Biochemist: This site asks a binder to cover greasy helical surface while accommodating the glutamates beside it. What are the two proteins?

Structural biologist: The target is an HTH arsR-type domain-containing protein from Desulfosporosinus, and the binder is a helical minibinder of 74 residues. Every structure and outcome here is computed, not measured.

Biochemist: The target sequence is: MKNRADFFKALSEETRLKMLEIIAEEELCNCQIMERLNISQSLVSHHIRTLKQAGIIDERRNGKWTYYTINIENTEAYLVSLCTKLVNKEDIKHIKKHDPYECEQLQQNQPIDPKHEF

The starting binder is: MSEELKKLKKRFKEAKKKSSSPEKIALLILQIIPLILGERAVKGMSPEEREERIKFYRRLRRQFEKALEKIENQ

Here is the predicted structure of the unmutated complex.
């Protein structure tokens, strides 16, 4: 249950969703985010901090600049966990009898396969 | 931006403006995120893995929309 509320809270804001959209297209620094969204540095820093604390984005330093990108693995892990919880509700357990804890397509293929990038 | 993403974002904005329940807003967000991840999530994959990943994201979104429909039809 640990970061579900933080995950949703981080994503329940229109400007933060727009920020994720542009970061998904390319790695960006604060200045570029400020320019594209036309918002202040303090507001960018606030939104970035929120997304980082939720584990949705990562940072990388290059000289004096810090660049941001989406943490795809961590973000997907939250999506999978939430979908699995929905699938395991009693409403759908009779659809999948072999493994009641699996979403239809989220049922892994191998639980030990280290490449889980879909 | 895909047309599906545009429609979902509009639904999200309307739900926030109307002060919809947190659960309804969350289920909209859960459908938006896979679309934002999009091509970045399949980068470097073989054609077969890419197709499977795309199907996986589509089924994720369908499950979240199905849950949302249950809430809206109560």
């Amino acid at each position: 249950m640990k970061n579900r509320a933080d995950f949703f809270k981080a994503l329940s804001e229109e400007t933060r969703l727009k920020m994720l959209e542009i970061i998904a297209e390319e790695e960006l620094c604060n200045c570029q985010i400020m320019e594209r969204l036309n918002i202040s540095q303090s507001l960018v820093s606030h939104h970035i901090r929120t997304l980082k604390q939720a584990g949705i984005i990562d940072e990388r330093r290059n000289g004096k600049w810090t660049y941001y990108t989406i943490n795809i693995e961590n973000t997907e892990a939250y999506l999978v966990s939430l979908c699995t919880k929905l699938v395991n509700k009693e409403d759908i357990k009779h659809i999948k009898k072999h493994d009641p804890y699996e979403c239809e397509q989220l049922q892994q293929n191998q639980p030990i396969d280290p490449k889980h990038e879909f | 931006m895909s047309e599906e993403l545009k429609k979902l974002k509009k639904r999200f904005k309307e739900a926030k403006k109307k002060s919809s329940s947190p659960e309804k807003i969350a289920l909209l967000i859960l459908q938006i995120i896979p679309l934002i991840l999009g091509e970045r999530a399949v980068k470097g994959m073989s054609p077969e893995e890419r197709e499977e990943r795309i199907k996986f994201y589509r089924r994720l979104r369908r499950q979240f929309e199905k849950a949302l429909e249950k809430i809206e039809n109560q």

Each round mutates the parent sequence, the best binder so far. First comes F12→H + I32→W. Binder F12 rests on target S12 and L17, and I32 also meets L17. Is predicted binding up, down or flat?

Structural biologist: Down. W32 keeps L17 and hydrogen-bonds to target E21, but H12 finds no stable partner and the binder shifts. Histidine may be too polar here, or tryptophan too large.

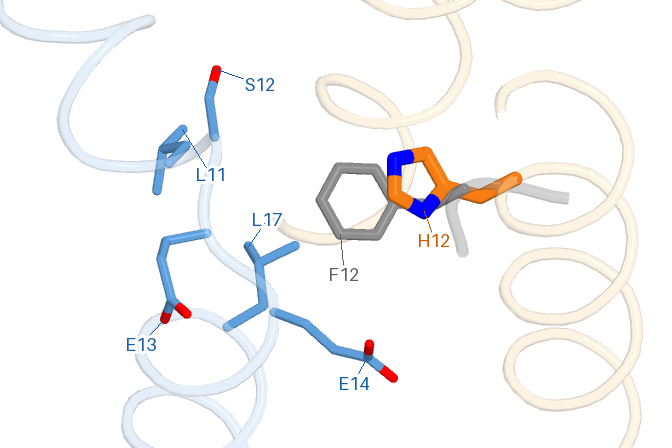
F12→H near target S12 and L17, with the old side chain gray, the new one orange and target residues blue. Throughout, dashed lines are the polar contacts of just the one model drawn; the description keeps to bonds found in a majority of the models.

Biochemist: Next is K16→Y + K70→R. K16 hydrogen-bonds to the backbone of target S12, while K70 has no regular partner. Does this make a better predicted binder?

Structural biologist: No, a worse one. R70 gains a salt bridge to target D91 and a hydrogen bond to the V87 backbone, but Y16 loses its hold. That lysine's bond may be worth more than the additions.

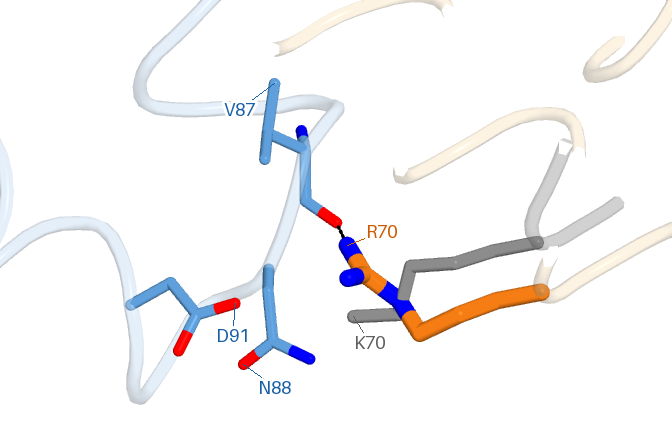
K70→R beside target V87, N88 and D91.

Biochemist: Take F12→Y + I29→F. F12 covers target S12 and L17; I29 lies against L11 and S12. Would you expect a destabilised complex?

Structural biologist: Yes, it is likely destabilised. F29 adds target L17, but Y12 only grazes S12. The hydroxyl may suit this spot poorly, or the neighbouring rings may crowd each other.

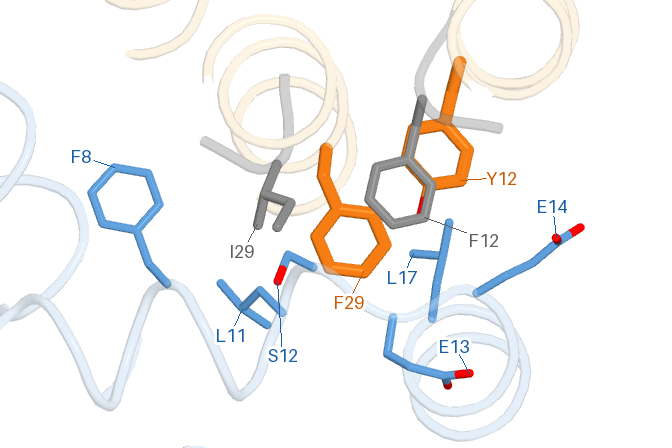
F12→Y + I29→F around target L11, S12 and L17.

Biochemist: In I25→H + L60→Y, I25 just brushes target S12, and L60 sits against C83 and L106. Is affinity expected to increase?

Structural biologist: No, a large decrease is expected. No reliable binding arrangement emerges, so the contacts cannot explain it. Tyrosine might be too bulky at 60, but that is conjecture.

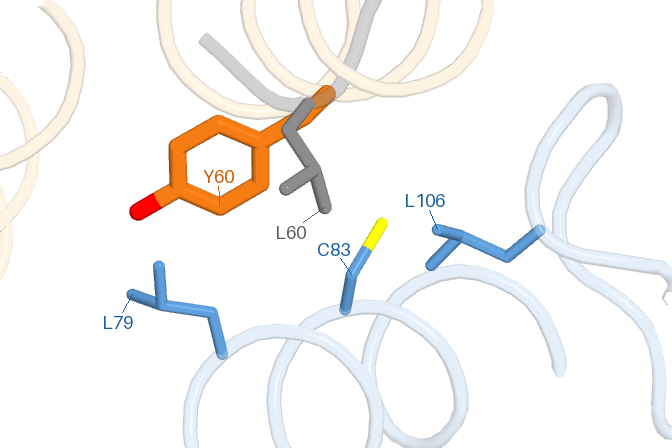
L60→Y overlaid on the parent's pose, near target L79, C83 and L106.

Biochemist: Then A26→G + A67→M. These alanines touch target F8 and L86, respectively. Is predicted recognition compromised?

Structural biologist: No, it is essentially unaffected. G26 nearly loses F8, M67 keeps L86, and binder R40 reaches target E21. Small gains and losses may cancel, and the parent sequence stays.

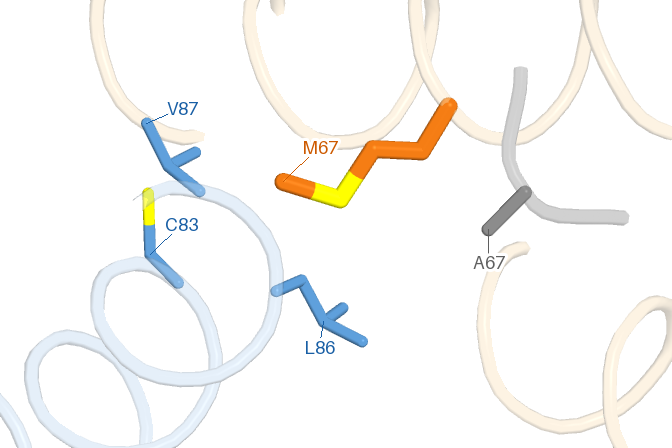
A67→M beside target C83, L86 and V87.

Biochemist: K55→R changes a helix 3 residue with no lasting target contact. Predicted binding: up, down or flat?

Structural biologist: Up, and R55 enters the parent sequence. Arginine has no lasting partner either, so the contacts leave the gain unexplained.

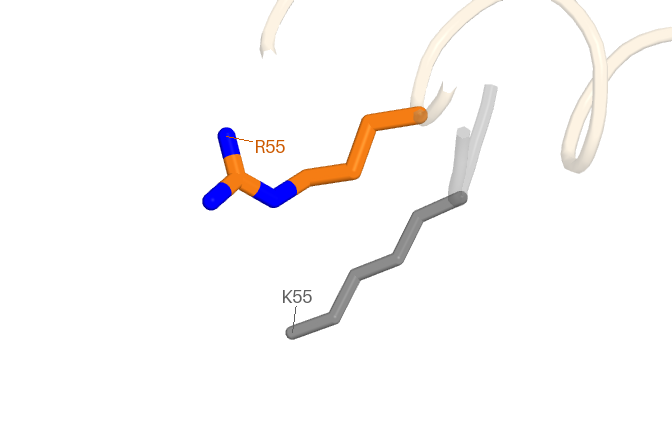
K55→R, with no target residue close enough to draw.

Biochemist: Now L30→M, where the leucine leans on target L82. Is this modelled as a better binder?

Structural biologist: No, it's about the same, and L30 stays. M30 reaches target F7, F8, L79 and L82, but the binder moves, parting I32 from target L17 and R40 from E21. The extra packing seems to be paid for elsewhere.

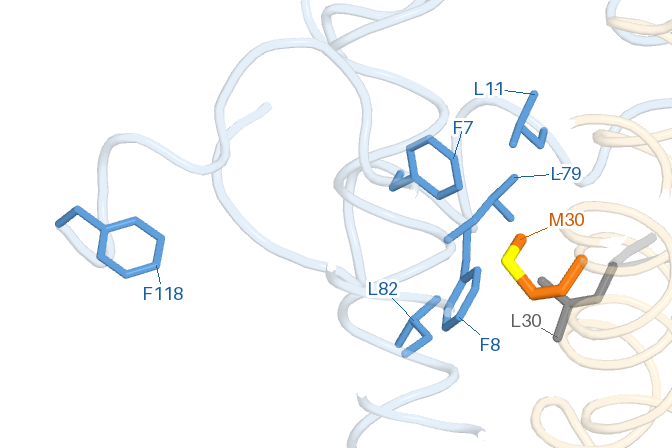
L30→M among target F7, F8, L79 and L82.

Biochemist: K9→Y + R53→K changes two salt-bridging residues, paired with target E21 and E76, respectively. Would you expect this to destabilise the complex?

Structural biologist: No, it is likely stabilised, and both mutations carry forward. K53 preserves the E76 bridge. Y9 lies against target L17 and E21 and hydrogen-bonds to E21. A ring with a polar tip plausibly suits that mixed surface, though the two mutations aren't separated.

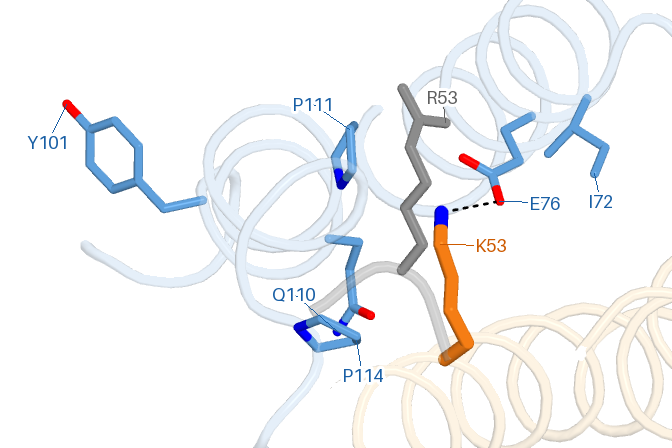
R53→K near target I72 and E76.

Biochemist: With E51→R + R55→K, neither original residue holds on to the target. Is an increase in affinity expected?

Structural biologist: No, a decrease is expected. Neither replacement engages the target, while binder R40 loses its bridges to target E21 and E25. Undoing K55→R may contribute, but no direct contact explains it.

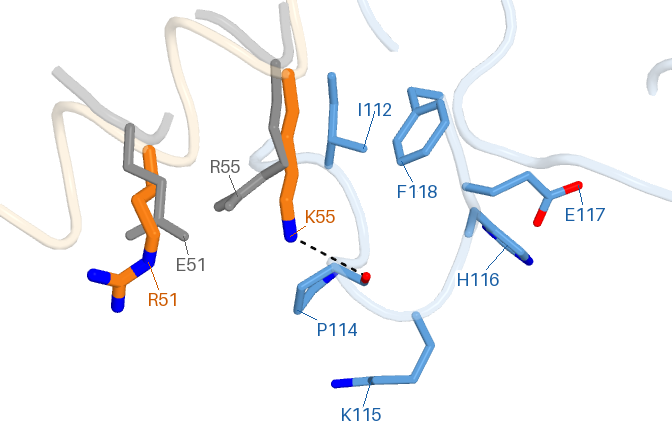
E51→R + R55→K near the target's tail, including I112, P114 and E117.

Biochemist: I36→W replaces a helix 2 residue resting against target E21. Does modelled recognition suffer?

Structural biologist: Yes, severely. W36 reaches target L20, A24 and I70, but the binder shifts: F12 leaves target S12, I29 leaves F8 and I32 leaves L17. The large ring probably levers its neighbours away.

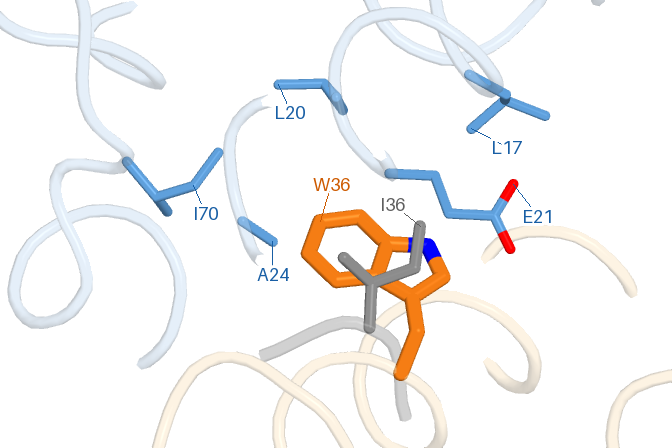
I36→W among target L20, E21, A24 and I70.

Biochemist: Consider P34→E + F56→M. P34 meets target L79, while F56 spans E76, V80, L106 and Q110. Is predicted binding up, down or flat?

Structural biologist: Down. E34 hardly reaches L79, M56 retains only E76, and binder R40 loses both salt bridges. A charge beside leucine and the loss of a broad ring could each hurt.

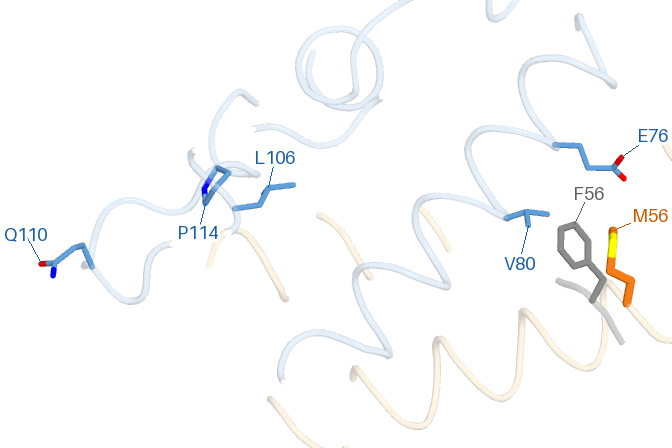
F56→M near target E76, V80, L106 and Q110.

Biochemist: In L27→W + F64→I, L27 skims target L86, and F64 contacts L79, L82, C83 and L86. A better binder, by prediction?

Structural biologist: No, about the same, so neither is kept. I64 merely grazes target C83, while W27 settles on L86. One aromatic may compensate for the other.

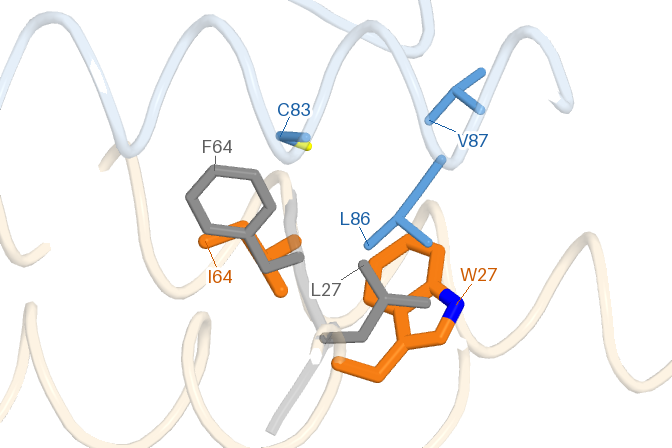
L27→W + F64→I near target C83, L86 and V87, with the old binder overlaid on the new pose.

Biochemist: Next, I36→K + K70→N. I36 adjoins target E21, and K70 lightly touches E90. Would you expect destabilisation?

Structural biologist: Yes, the complex is likely much less stable. K36 forms a salt bridge with E21 and N70 has no partner, while binder F12, I29 and I32 lose the same contacts as with W36. That recurrence suggests position 36 needs a compact, nonpolar side chain.

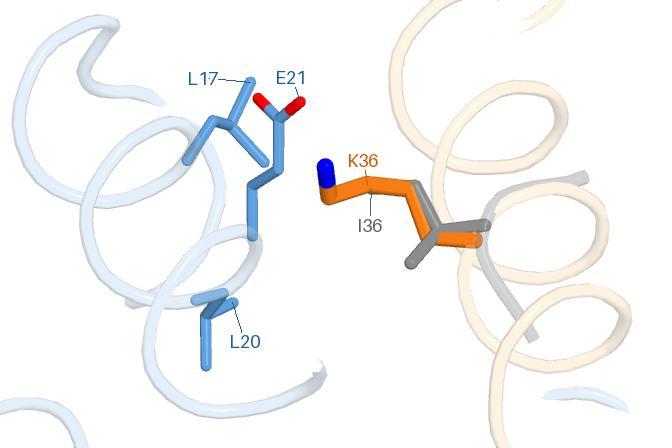
I36→K near target L17, L20 and E21, with the old binder overlaid on the new pose.

Biochemist: For I32→F + R55→L, I32 contacts target L17 and R55 has no fixed partner. Should we expect higher affinity?

Structural biologist: No, little change is expected, and the parent sequence stands. F32 keeps L17 and L55 stays unengaged. Binder F12 loses target L17 while I36 gains L20, an apparently even exchange. Arginine at 55 may not be essential.

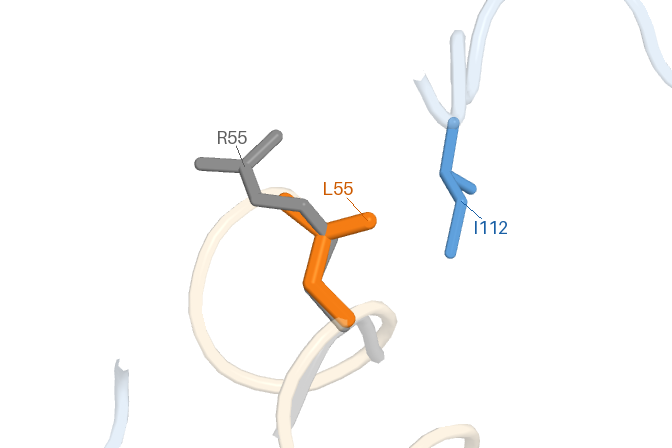
R55→L near target I112, with the old binder overlaid on the new pose.

Biochemist: Then K13→R + I32→Q. K13 forms a salt bridge with target E14, and I32 sits on L17. Is predicted recognition compromised?

Structural biologist: Yes, heavily. Q32 still meets L17, but R13 loses E14, and binder F12 and K16 lose contacts as the pose changes. Keeping the charge doesn't preserve the bridge, and a polar amide probably covers leucine poorly.

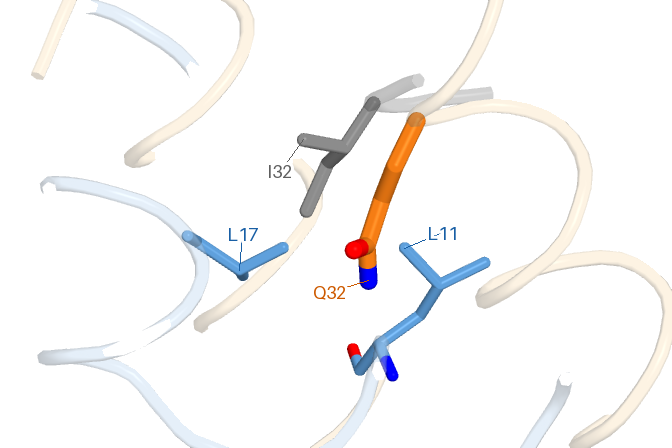
I32→Q beside target L11 and L17.

Biochemist: In L30→A + K70→E, L30 touches target F8 and L82, while K70 brushes E90. Predicted binding: up, down or flat?

Structural biologist: Up, and both join the parent sequence. A30 keeps only F8, and E70 has no consistent partner. Binder F12 gains target E13, and K16 adds a hydrogen bond to S12. Less bulk may let the binder settle, but either mutation could be responsible.

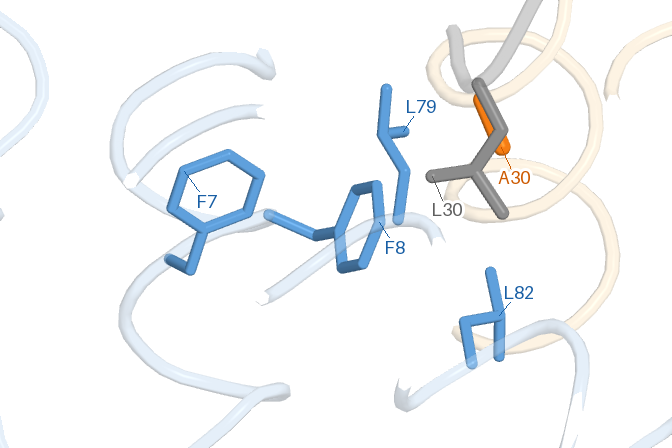
L30→A near target F8 and L82.

Biochemist: With I25→V + K66→I, I25 grazes target S12 and K66 makes no sustained contact. Is the predicted binder better?

Structural biologist: No, it's much the same, and neither is retained. V25 still grazes S12 and I66 stays free, so both probably remain peripheral.

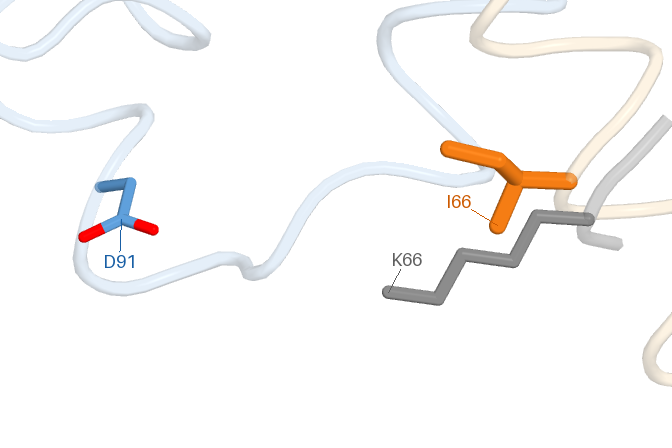
K66→I near target D91.

Biochemist: Take F12→H + Y57→W. F12 now spans target S12, E13, E14 and L17, while Y57 lies against E76 and hydrogen-bonds to it. Would you expect a less stable complex?

Structural biologist: Yes, likely far less stable. H12 keeps only S12, and W57 scarcely touches target I72 and E76. Binder Y9 and K13 also lose their bonds to target glutamates. Losing both the phenyl ring and the hydroxyl probably loosens two separate anchors.

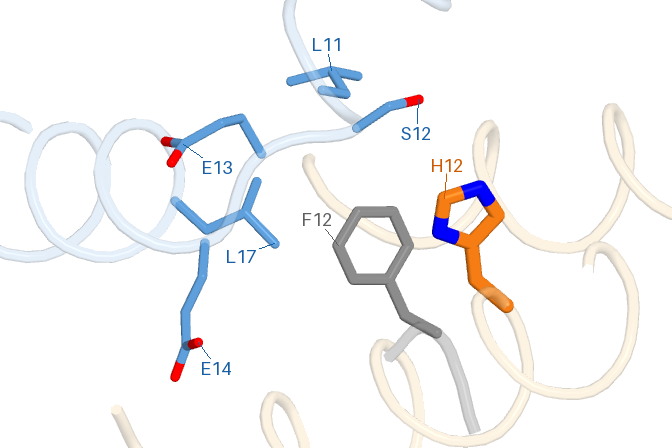
F12→H near target S12, E13, E14 and L17.

Biochemist: Now K13→E + I29→F. K13 pairs with target E14; I29 fits against F8, L11 and S12. Is affinity expected to rise?

Structural biologist: No, it is expected to fall. E13 on the binder only skims target S12, plausibly repelled by E14. F29 spreads over target F7, F8, L11, Y78 and L82, but the binder shifts and Y9 loses its hydrogen bond to E21.

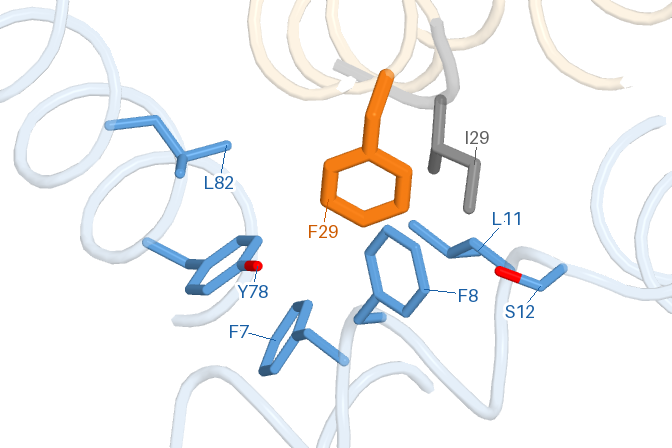
I29→F among target F7, F8, L11, Y78 and L82.

Biochemist: Which design comes out best overall?

Structural biologist: The one carrying K9→Y + L30→A + R53→K + K55→R + K70→E. Its predicted binding is far better than the starting binder's, and its interface is modelled with confidence.

Its sequence is: MSEELKKLYKRFKEAKKKSSSPEKIALLIAQIIPLILGERAVKGMSPEEREEKIRFYRRLRRQFEKALEEIENQ

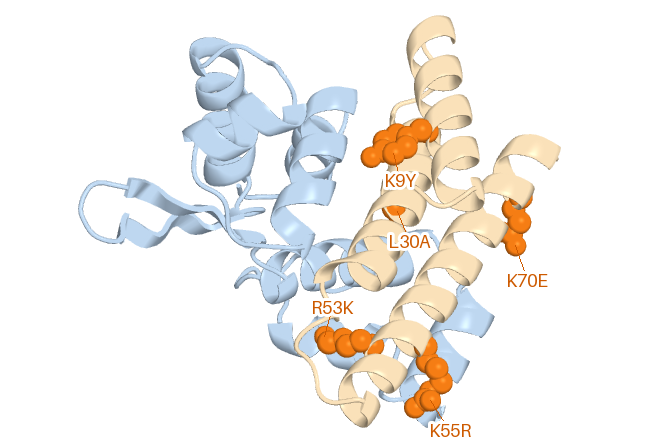
The final complex, with the target pale blue, the binder pale orange and the mutated side chains as orange spheres.

Biochemist: So what does this target want from a binder?

Structural biologist: The predictions favor a closely fitted nonpolar core. Binder I29, I32, I33 and P34 cover target F8, L11, L17 and L79, with compact I36 alongside. Small A30 suffices against target F8, and phenylalanine appears tolerated at 32. Binder F12 covers the target's S12 to L17 stretch, while F56, L60 and F64 line the helix running from E76 to C83.

Around that core, they favor well-placed polar partners: binder Y9 for target E21, K13 for E14, K16 for S12, R40 for E21 and E25, and K53 and Y57 for E76.

They disfavor tryptophan at binder position 36 most clearly. Evidence from paired mutations also argues against lysine there, histidine or tyrosine at 12, phenylalanine at 29, glutamine at 32 and replacing K13. A new contact or salt bridge seems to offer little if it pulls the binder off the contacts it already has.